# Minibinder design against a Malassezia yippee-like protein

The target is a yippee-like protein from Malassezia, and the sequence used may represent just one domain of it.

Target sequence: MGWNQRVYLNSAQIYVCKNCKTHLATEANVISKDFSGKLGEAYLMWQVVNSEEDEFEEREMRTGKHVVCDIYCSRCRNYVGWKYCYAFLSSERYKEGKYLLEAARLTRSGYDRDDD

The site spans several strands and their adjoining loops. It includes the aromatic target residues W46, F56, Y86 and F88, the acidic E53, E55, E58 and E96, and the basic K65, R93 and K98. The binder was a 63-residue minibinder with three helices.

Starting design: MSELEKEYHRLLKEGRPKEAAEVIRESWIDGARKSGRSLEETVRQFEEFKKRFLAQIARRRAQ

Here is the predicted structure of the unmutated complex.
């Protein structure tokens, strides 16, 4: 039994956890939608809120090895993506400190796309 | 495998995780300079990462 503190994003377009609707990111946080995660299409984000980070691990990717931690929705504990902690290939270092969110684990809120 | 990746793994294998973490620190600082992000904030965030990183390595060695 812990104290849970949710962040509520104030934006016209937000991404929420598909399962529990917890706010995760705004459309303005999107750096690129040309990423792939474990579940298909994924978005590179400047910032994600209401996520819990798992332990660090090395993961081999098409763009080289990275140190990452998977991230989970802080309310429902569903997997939602990962955080890039370190990129061994220098051309990939722009990702460090940024997040990947699985599009399959998101839905949009604040517009009619909130029809779940 | 890059020379930096080889150095990082050598340091971990030799039981020098603080030095392995310094490899990551230099990467974060380089990225902050190139993107115009605050170096002060970058170092602050790195110190929190370093605590978690070293604690994780210590836990795994105890197992």
């Amino acid at each position: 039994m812990g104290w849970n503190q949710r962040v509520y994003l104030n934006s016209a377009q937000i991404y929420v956890c598909k399962n529990c609707k917890t706010h995760l990111a705004t459309e303005a946080n999107v750096i690129s939608k040309d990423f792939s995660g474990k579940l298909g299409e994924a978005y590179l984000m400047w910032q994600v809120v209401n996520s819990e980070e798992d332990e660090f691990e090395e993961r081999e990717m098409r763009t080289g090895k990275h140190v990452v931690c998977d991230i989970y929705c802080s309310r429902c504990r569903n997997y939602v993506g990962w955080k890039y902690c370190y990129a061994f290939l220098s051309s990939e270092r722009y990702k460090e400190g940024k997040y990947l969110l699985e599009a399959a684990r998101l839905t949009r809120s604040g517009y009619d796309r909130d029809d779940d | 495998m890059s020379e930096l990746e080889k150095e990082y793994h050598r340091l971990l294998k030799e039981g020098r995780p603080k030095e392995a973490a310094e490899v990551i620190r230099e990467s974060w600082i380089d990225g902050a300079r190139k993107s115009g992000r605050s170096l002060e904030e970058t170092v602050r965030q790195f110190e929190e990462f370093k605590k978690r990183f070293l604690a994780q390595i210590a836990r795994r060695r105890a197992q």

All structures and outcomes here were computed rather than measured, so every effect on binding is a prediction. Each round made one edit to the reference, meaning the best design up to that point, beginning with the starting design.

## Helices 1 and 3 along the target's strands and loops

Round 1. With E5L in place, the target was predicted to be engaged far worse than by the reference. Binder E5, in helix 1, had formed a salt bridge with target K65 and rested against target F88. Leucine is hydrophobic and cannot pair with a lysine's charge, and the variant could not be placed on the target with confidence.

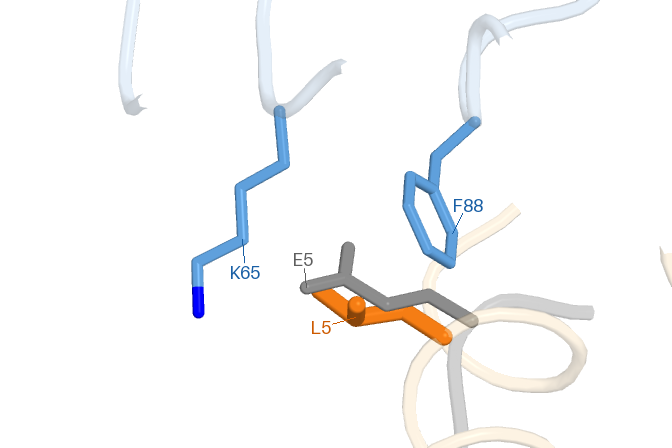
Close-up of E5L with target K65 and F88, showing the old side chain in gray, the new one in orange and target residues in blue. In every panel, a dashed line is a polar contact in that particular model; the text counts only contacts that most of the models share.

Round 2. Incorporating L4Y reduced predicted affinity. Binder L4, in helix 1, only grazed target Y86 and R93, whereas the larger tyrosine lay against R93. Binder S2 also gained a hydrogen bond to the backbone of target F88, and binder D30 a salt bridge with R93. These additions look favorable, so the contacts did not explain the decline.

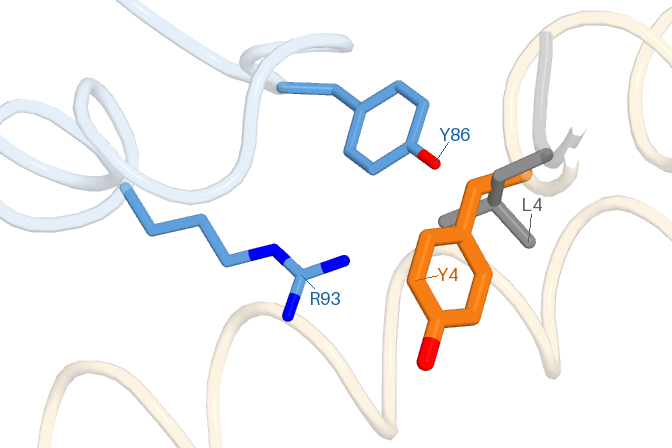
Close-up of L4Y with target Y86 and R93.

Round 3. Once Q56E was made, the modeled interaction with the target was undermined. Binder Q56, in helix 3, lay against target E55 and F56 and hydrogen-bonded to the F56 backbone. Glutamate kept these contacts but put a negative charge beside E55, and binder R60 lost its salt bridge to that residue. Repulsion probably outweighed the gains elsewhere, where binder W28 reached target E96 and G97 and binder D30 paired with target R93.

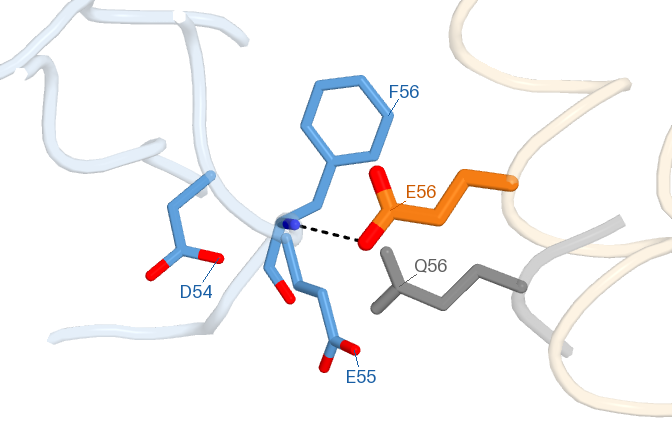
Close-up of Q56E with target D54, E55 and F56.

Round 4. F53M was expected to weaken the complex greatly. Binder F53, in helix 3, sat against target F56, and methionine still touched it. A flexible chain may be a poor substitute for a flat ring against another aromatic. Binder R52 also ended up near target K83, bringing like charges together.

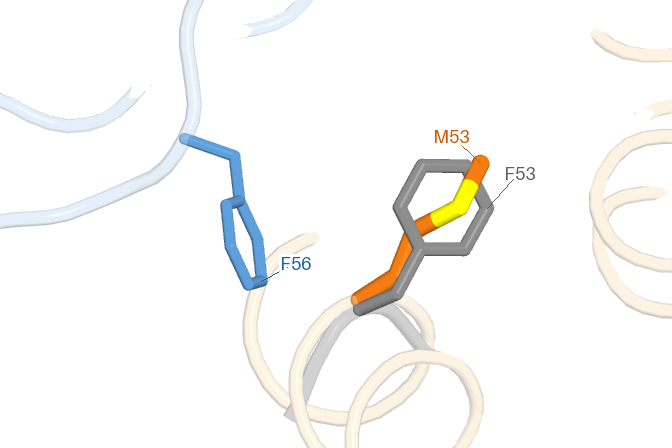
Close-up of F53M with target F56.

Round 5. Per the model, Q56L severely impaired recognition of the target, and no reliable bound arrangement emerged. Leucine's side chain cannot make the hydrogen bond that glutamine made to the backbone of target F56. Read alongside round 3, this suggested that binder position 56 suits a residue that is polar but uncharged.

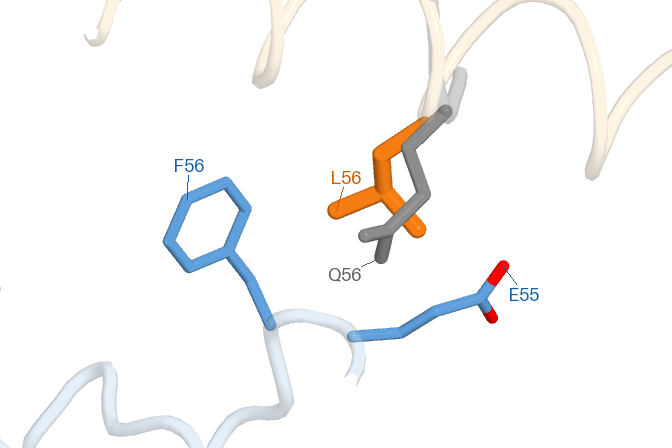
Close-up of Q56L, overlaid on the reference's pose, with target E55 and F56.

Round 6. Relative to the reference, E5V seemed to strongly disfavor predicted complex formation. The binder's position on the target became uncertain. Valine is short, branched and less suited to a helix, but leucine had fared very poorly here too. The likelier shared cause was loss of the glutamate's salt bridge with target K65.

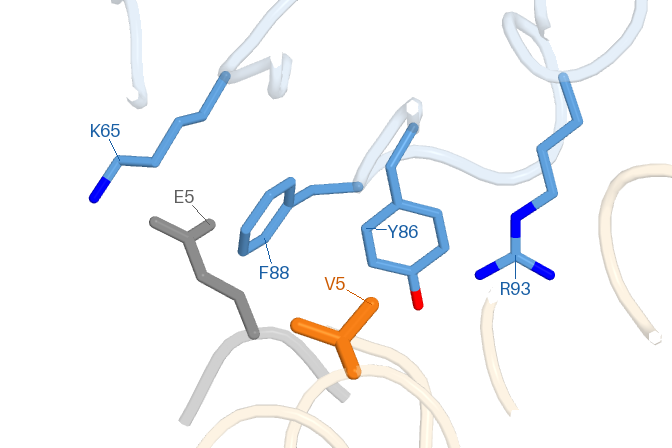
Close-up of E5V with target K65, Y86, F88 and R93.

Round 7. With Y8F in place, modeled engagement of the target was much poorer than for the reference, with no dependable docking. Binder Y8, in helix 1, had leaned on target F88. Phenylalanine keeps the ring and drops only the hydroxyl, which had no identified hydrogen bond to the target. The contacts left this large effect unexplained.

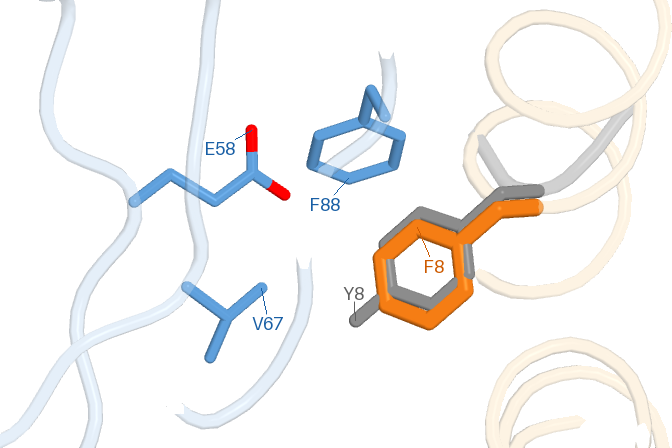
Close-up of Y8F with target E58, V67 and F88.

Round 8. Incorporating H9K sharply reduced predicted affinity and left the binding geometry unresolved. Binder H9, in helix 1, had hydrogen-bonded to target E58 while touching both E58 and F88. Lysine could in principle pair with the glutamate, but it lacks the compact ring that probably let histidine serve an acidic and an aromatic neighbor at once.

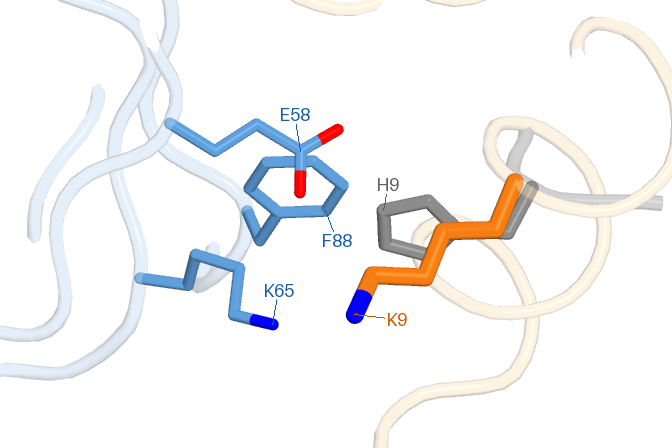
Close-up of H9K with target E58, K65 and F88.

## Helices 2 and 3 at the target's Y86 and F56 patches

Round 9. Once R52M was made, the predicted interaction was badly undermined. Binder R52, in helix 3, had formed a salt bridge with target E53 and lain alongside target F56. Methionine offers a long nonpolar chain but no charge. The variant had no convincing placement on the target, which suggested that nonpolar contact alone was insufficient here.

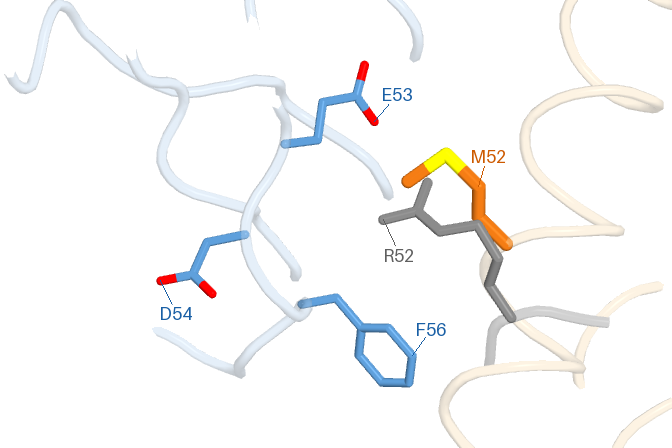
Close-up of R52M with target E53, D54 and F56.

Round 10. S27Q was expected to leave the complex much weaker, and its binding mode could not be established. Binder S27, in helix 2, had nestled against target Y86 and R93 and hydrogen-bonded to R93 and E96. Glutamine is also polar, but its longer side chain may have overshot those partners or crowded a space that suited serine.

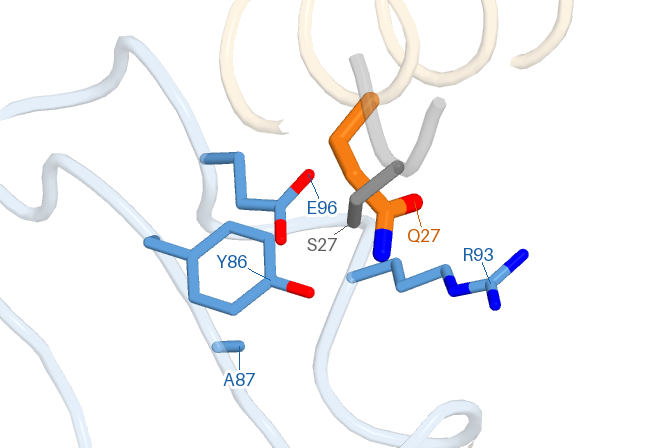
Close-up of S27Q with target Y86, A87, R93 and E96.

Round 11. Per the model, I24L greatly impaired recognition of the target, giving no trustworthy bound structure. Binder I24, in helix 2, had pressed against target Y86. Leucine has the same size and similar hydrophobicity but branches farther from the backbone, so the fit may depend on isoleucine's particular shape.

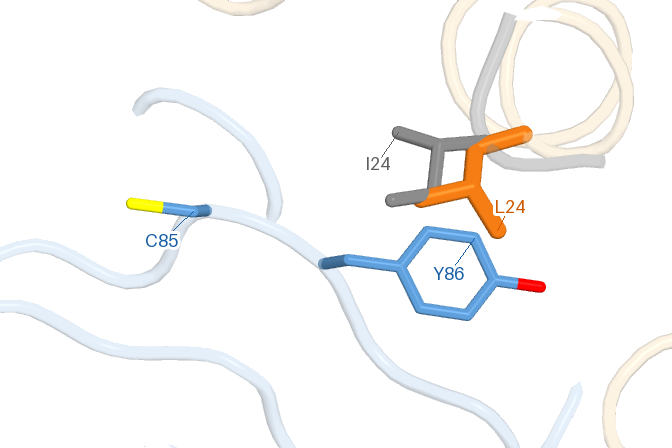
Close-up of I24L with target C85 and Y86.

Round 12. Relative to the reference, R60V seemed to disfavor the modeled complex by a wide margin. Binder R60, near the end of helix 3, had formed a salt bridge with target E55. The short, uncharged valine made no lasting contact with the target. Binder R59 also paired with E55 in the reference, but it apparently could not compensate.

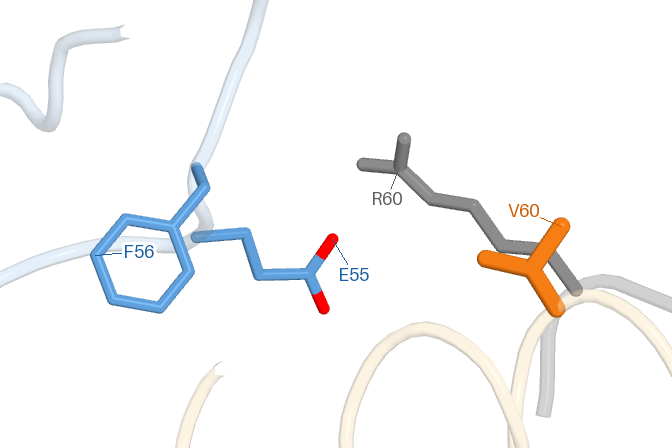
Close-up of R60V with target E55 and F56.

Round 13. With F49L in place, the target was predicted to be engaged better than by the reference, and the edit was carried forward. At this helix 3 position, phenylalanine and leucine both contacted target F56 and C85. Elsewhere, binder Y8 gained contact with target Y86, while binder W28 settled against target G97 and made a backbone hydrogen bond to E96. The smaller leucine may have let the helices seat more closely. The same W28 contacts had appeared in round 3, however, so they did not guarantee an improvement.

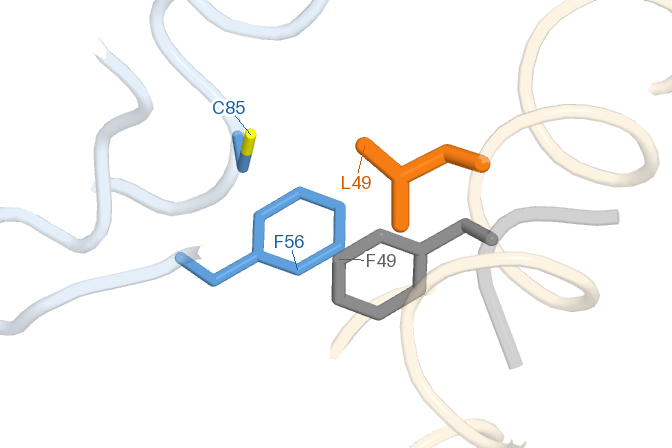
Close-up of F49L with target F56 and C85.

Round 14. Incorporating F53I cut predicted affinity steeply compared with the new reference. Isoleucine still touched target F56, as methionine had in round 4, so simply having that contact did not account for either result. Both replacements were hydrophobic but lacked a ring, which pointed to a need for phenylalanine's broad aromatic face.

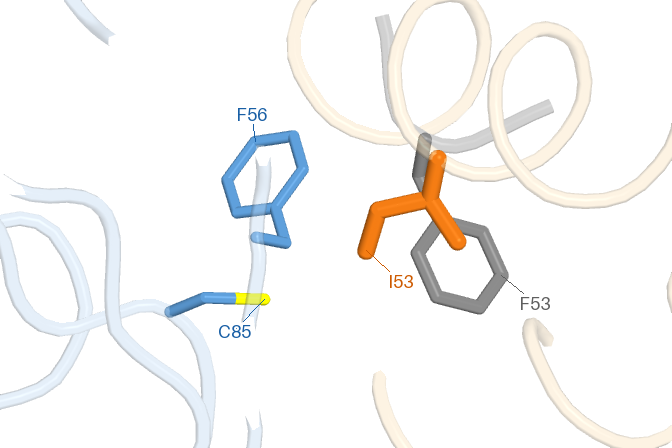
Close-up of F53I with target F56 and C85.

## The binder's loop and helices around target W46, C85 and E55

Round 15. Once R37S was made, the modeled interaction was strengthened, and this variant, retaining F49L, became the reference. Binder R37, in the loop between helices 2 and 3, had touched target W46 but held its positive charge near target K98. Serine had no persistent contact with the target. Relief of the repulsion was probably worth more than the lost contact with W46.

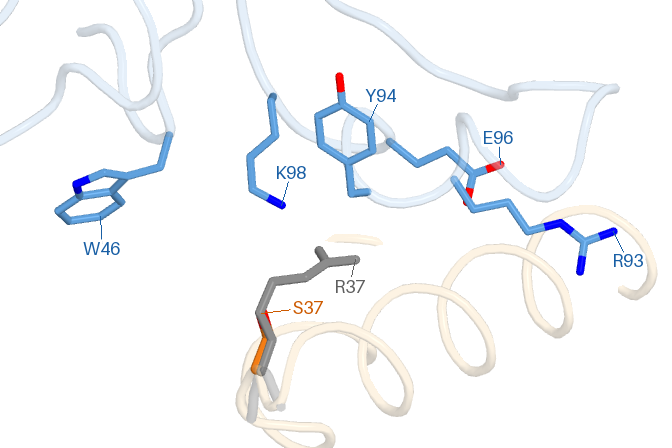
Close-up of R37S with target W46, R93, Y94, E96 and K98.

Round 16. W28A was expected to weaken the complex drastically, and the variant could not be docked reliably. Binder W28, in helix 2, had hydrogen-bonded to the backbone of target C85, covered E96 and G97, and bonded to E96 through its own backbone. Alanine removes both the indole's hydrogen-bond donor and its wide surface, which probably anchored this helix.

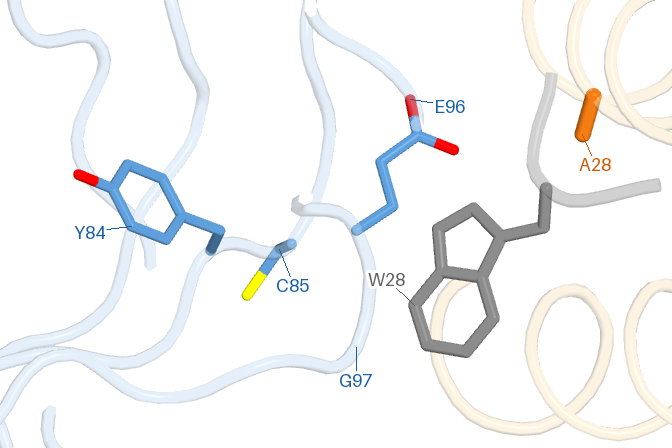
Close-up of W28A with target Y84, C85, E96 and G97.

Round 17. Per the model, R60G heavily impaired recognition of the target. The salt bridge to target E55 disappeared, and glycine offered no stable contact in its place. Glycine can also loosen a helix, but the similar result with valine in round 12 made the missing charge pair the simpler explanation.

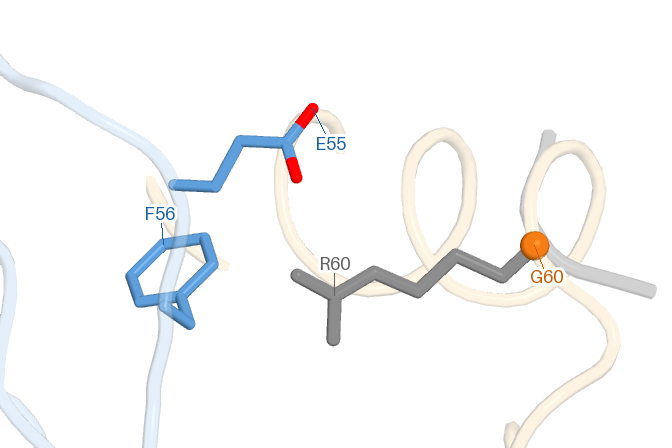
Close-up of R60G with target E55 and F56.

Round 18. Relative to the reference, L49Y seemed to make predicted complex formation far less favorable. Tyrosine still met target F56 and C85, but binder W28 lost its backbone hydrogen bond to target E96, and binder D30 no longer rested on target R93. Leucine had outperformed both phenylalanine and tyrosine here, suggesting that a bulky ring disturbs the seating of neighboring helix 2.

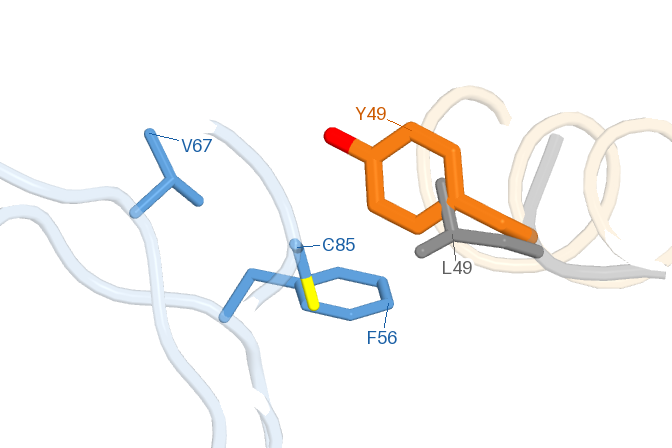
Close-up of L49Y with target F56, V67 and C85.

Round 19. With Q45R in place, predicted engagement of the target was better than for the reference, and the edit was kept. Binder Q45, in helix 3, had made no consistent target contact. Arginine lay against target W46 and hydrogen-bonded to Q47 and to the backbones of W46 and G97, while binder E41 also came to touch W46. Its length and multiple donors probably let it reach polar groups that glutamine had left unused.

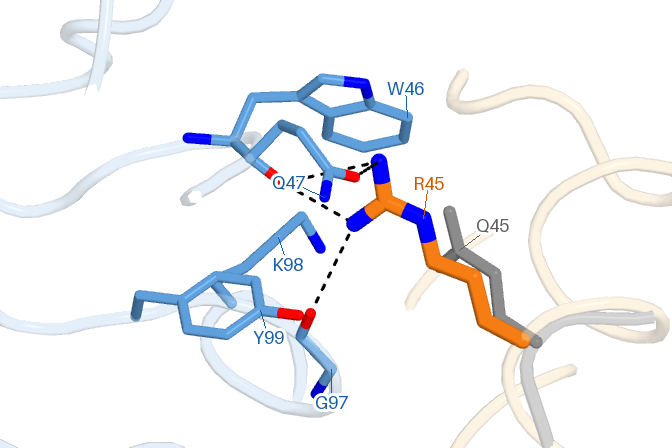
Close-up of Q45R with target W46, Q47, G97, K98 and Y99.

## The whole interface

The best design overall carried R37S/Q45R/F49L. It was predicted to bind far better than the starting design, and its interface was modeled with confidence.

Final design: MSELEKEYHRLLKEGRPKEAAEVIRESWIDGARKSGSSLEETVRRFEELKKRFLAQIARRRAQ

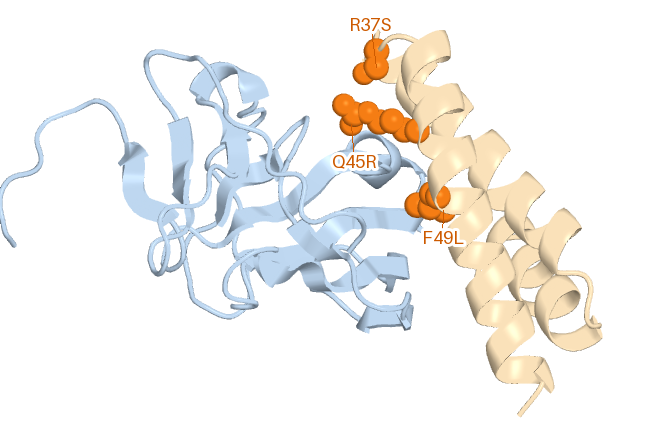
The whole final complex, with the target in pale blue, the binder in pale orange and the side chains that differ from the start as orange spheres.

The predictions favored a binder that fitted closely around the target's aromatic residues and matched the charges beside them. In helix 1, that meant glutamate at position 5 for target K65, tyrosine at 8 for Y86 and F88, and histidine at 9 for E58 and F88. In helix 2, it meant isoleucine at 24 against target Y86, a small serine at 27 bonding to R93 and E96, and tryptophan at 28 across C85, E96 and G97.

In helix 3, target F56 was best served by a compact leucine at 49, an aromatic ring at 53 and a neutral hydrogen-bonding glutamine at 56. Arginines at 52 and 60 were favored for target E53 and E55, and arginine at 45 for W46, Q47 and G97. Binder D30 and R59 also formed salt bridges, but neither was varied.

The predictions argued against removing the tested salt bridges, placing an acid beside target E55, or keeping a positive charge at binder position 37 near target K98. They also disfavored extra bulk at binder positions 4, 27 and 49. Even conservative swaps at 8 and 24 carried large predicted costs, so chemical similarity alone was a poor guide on this surface.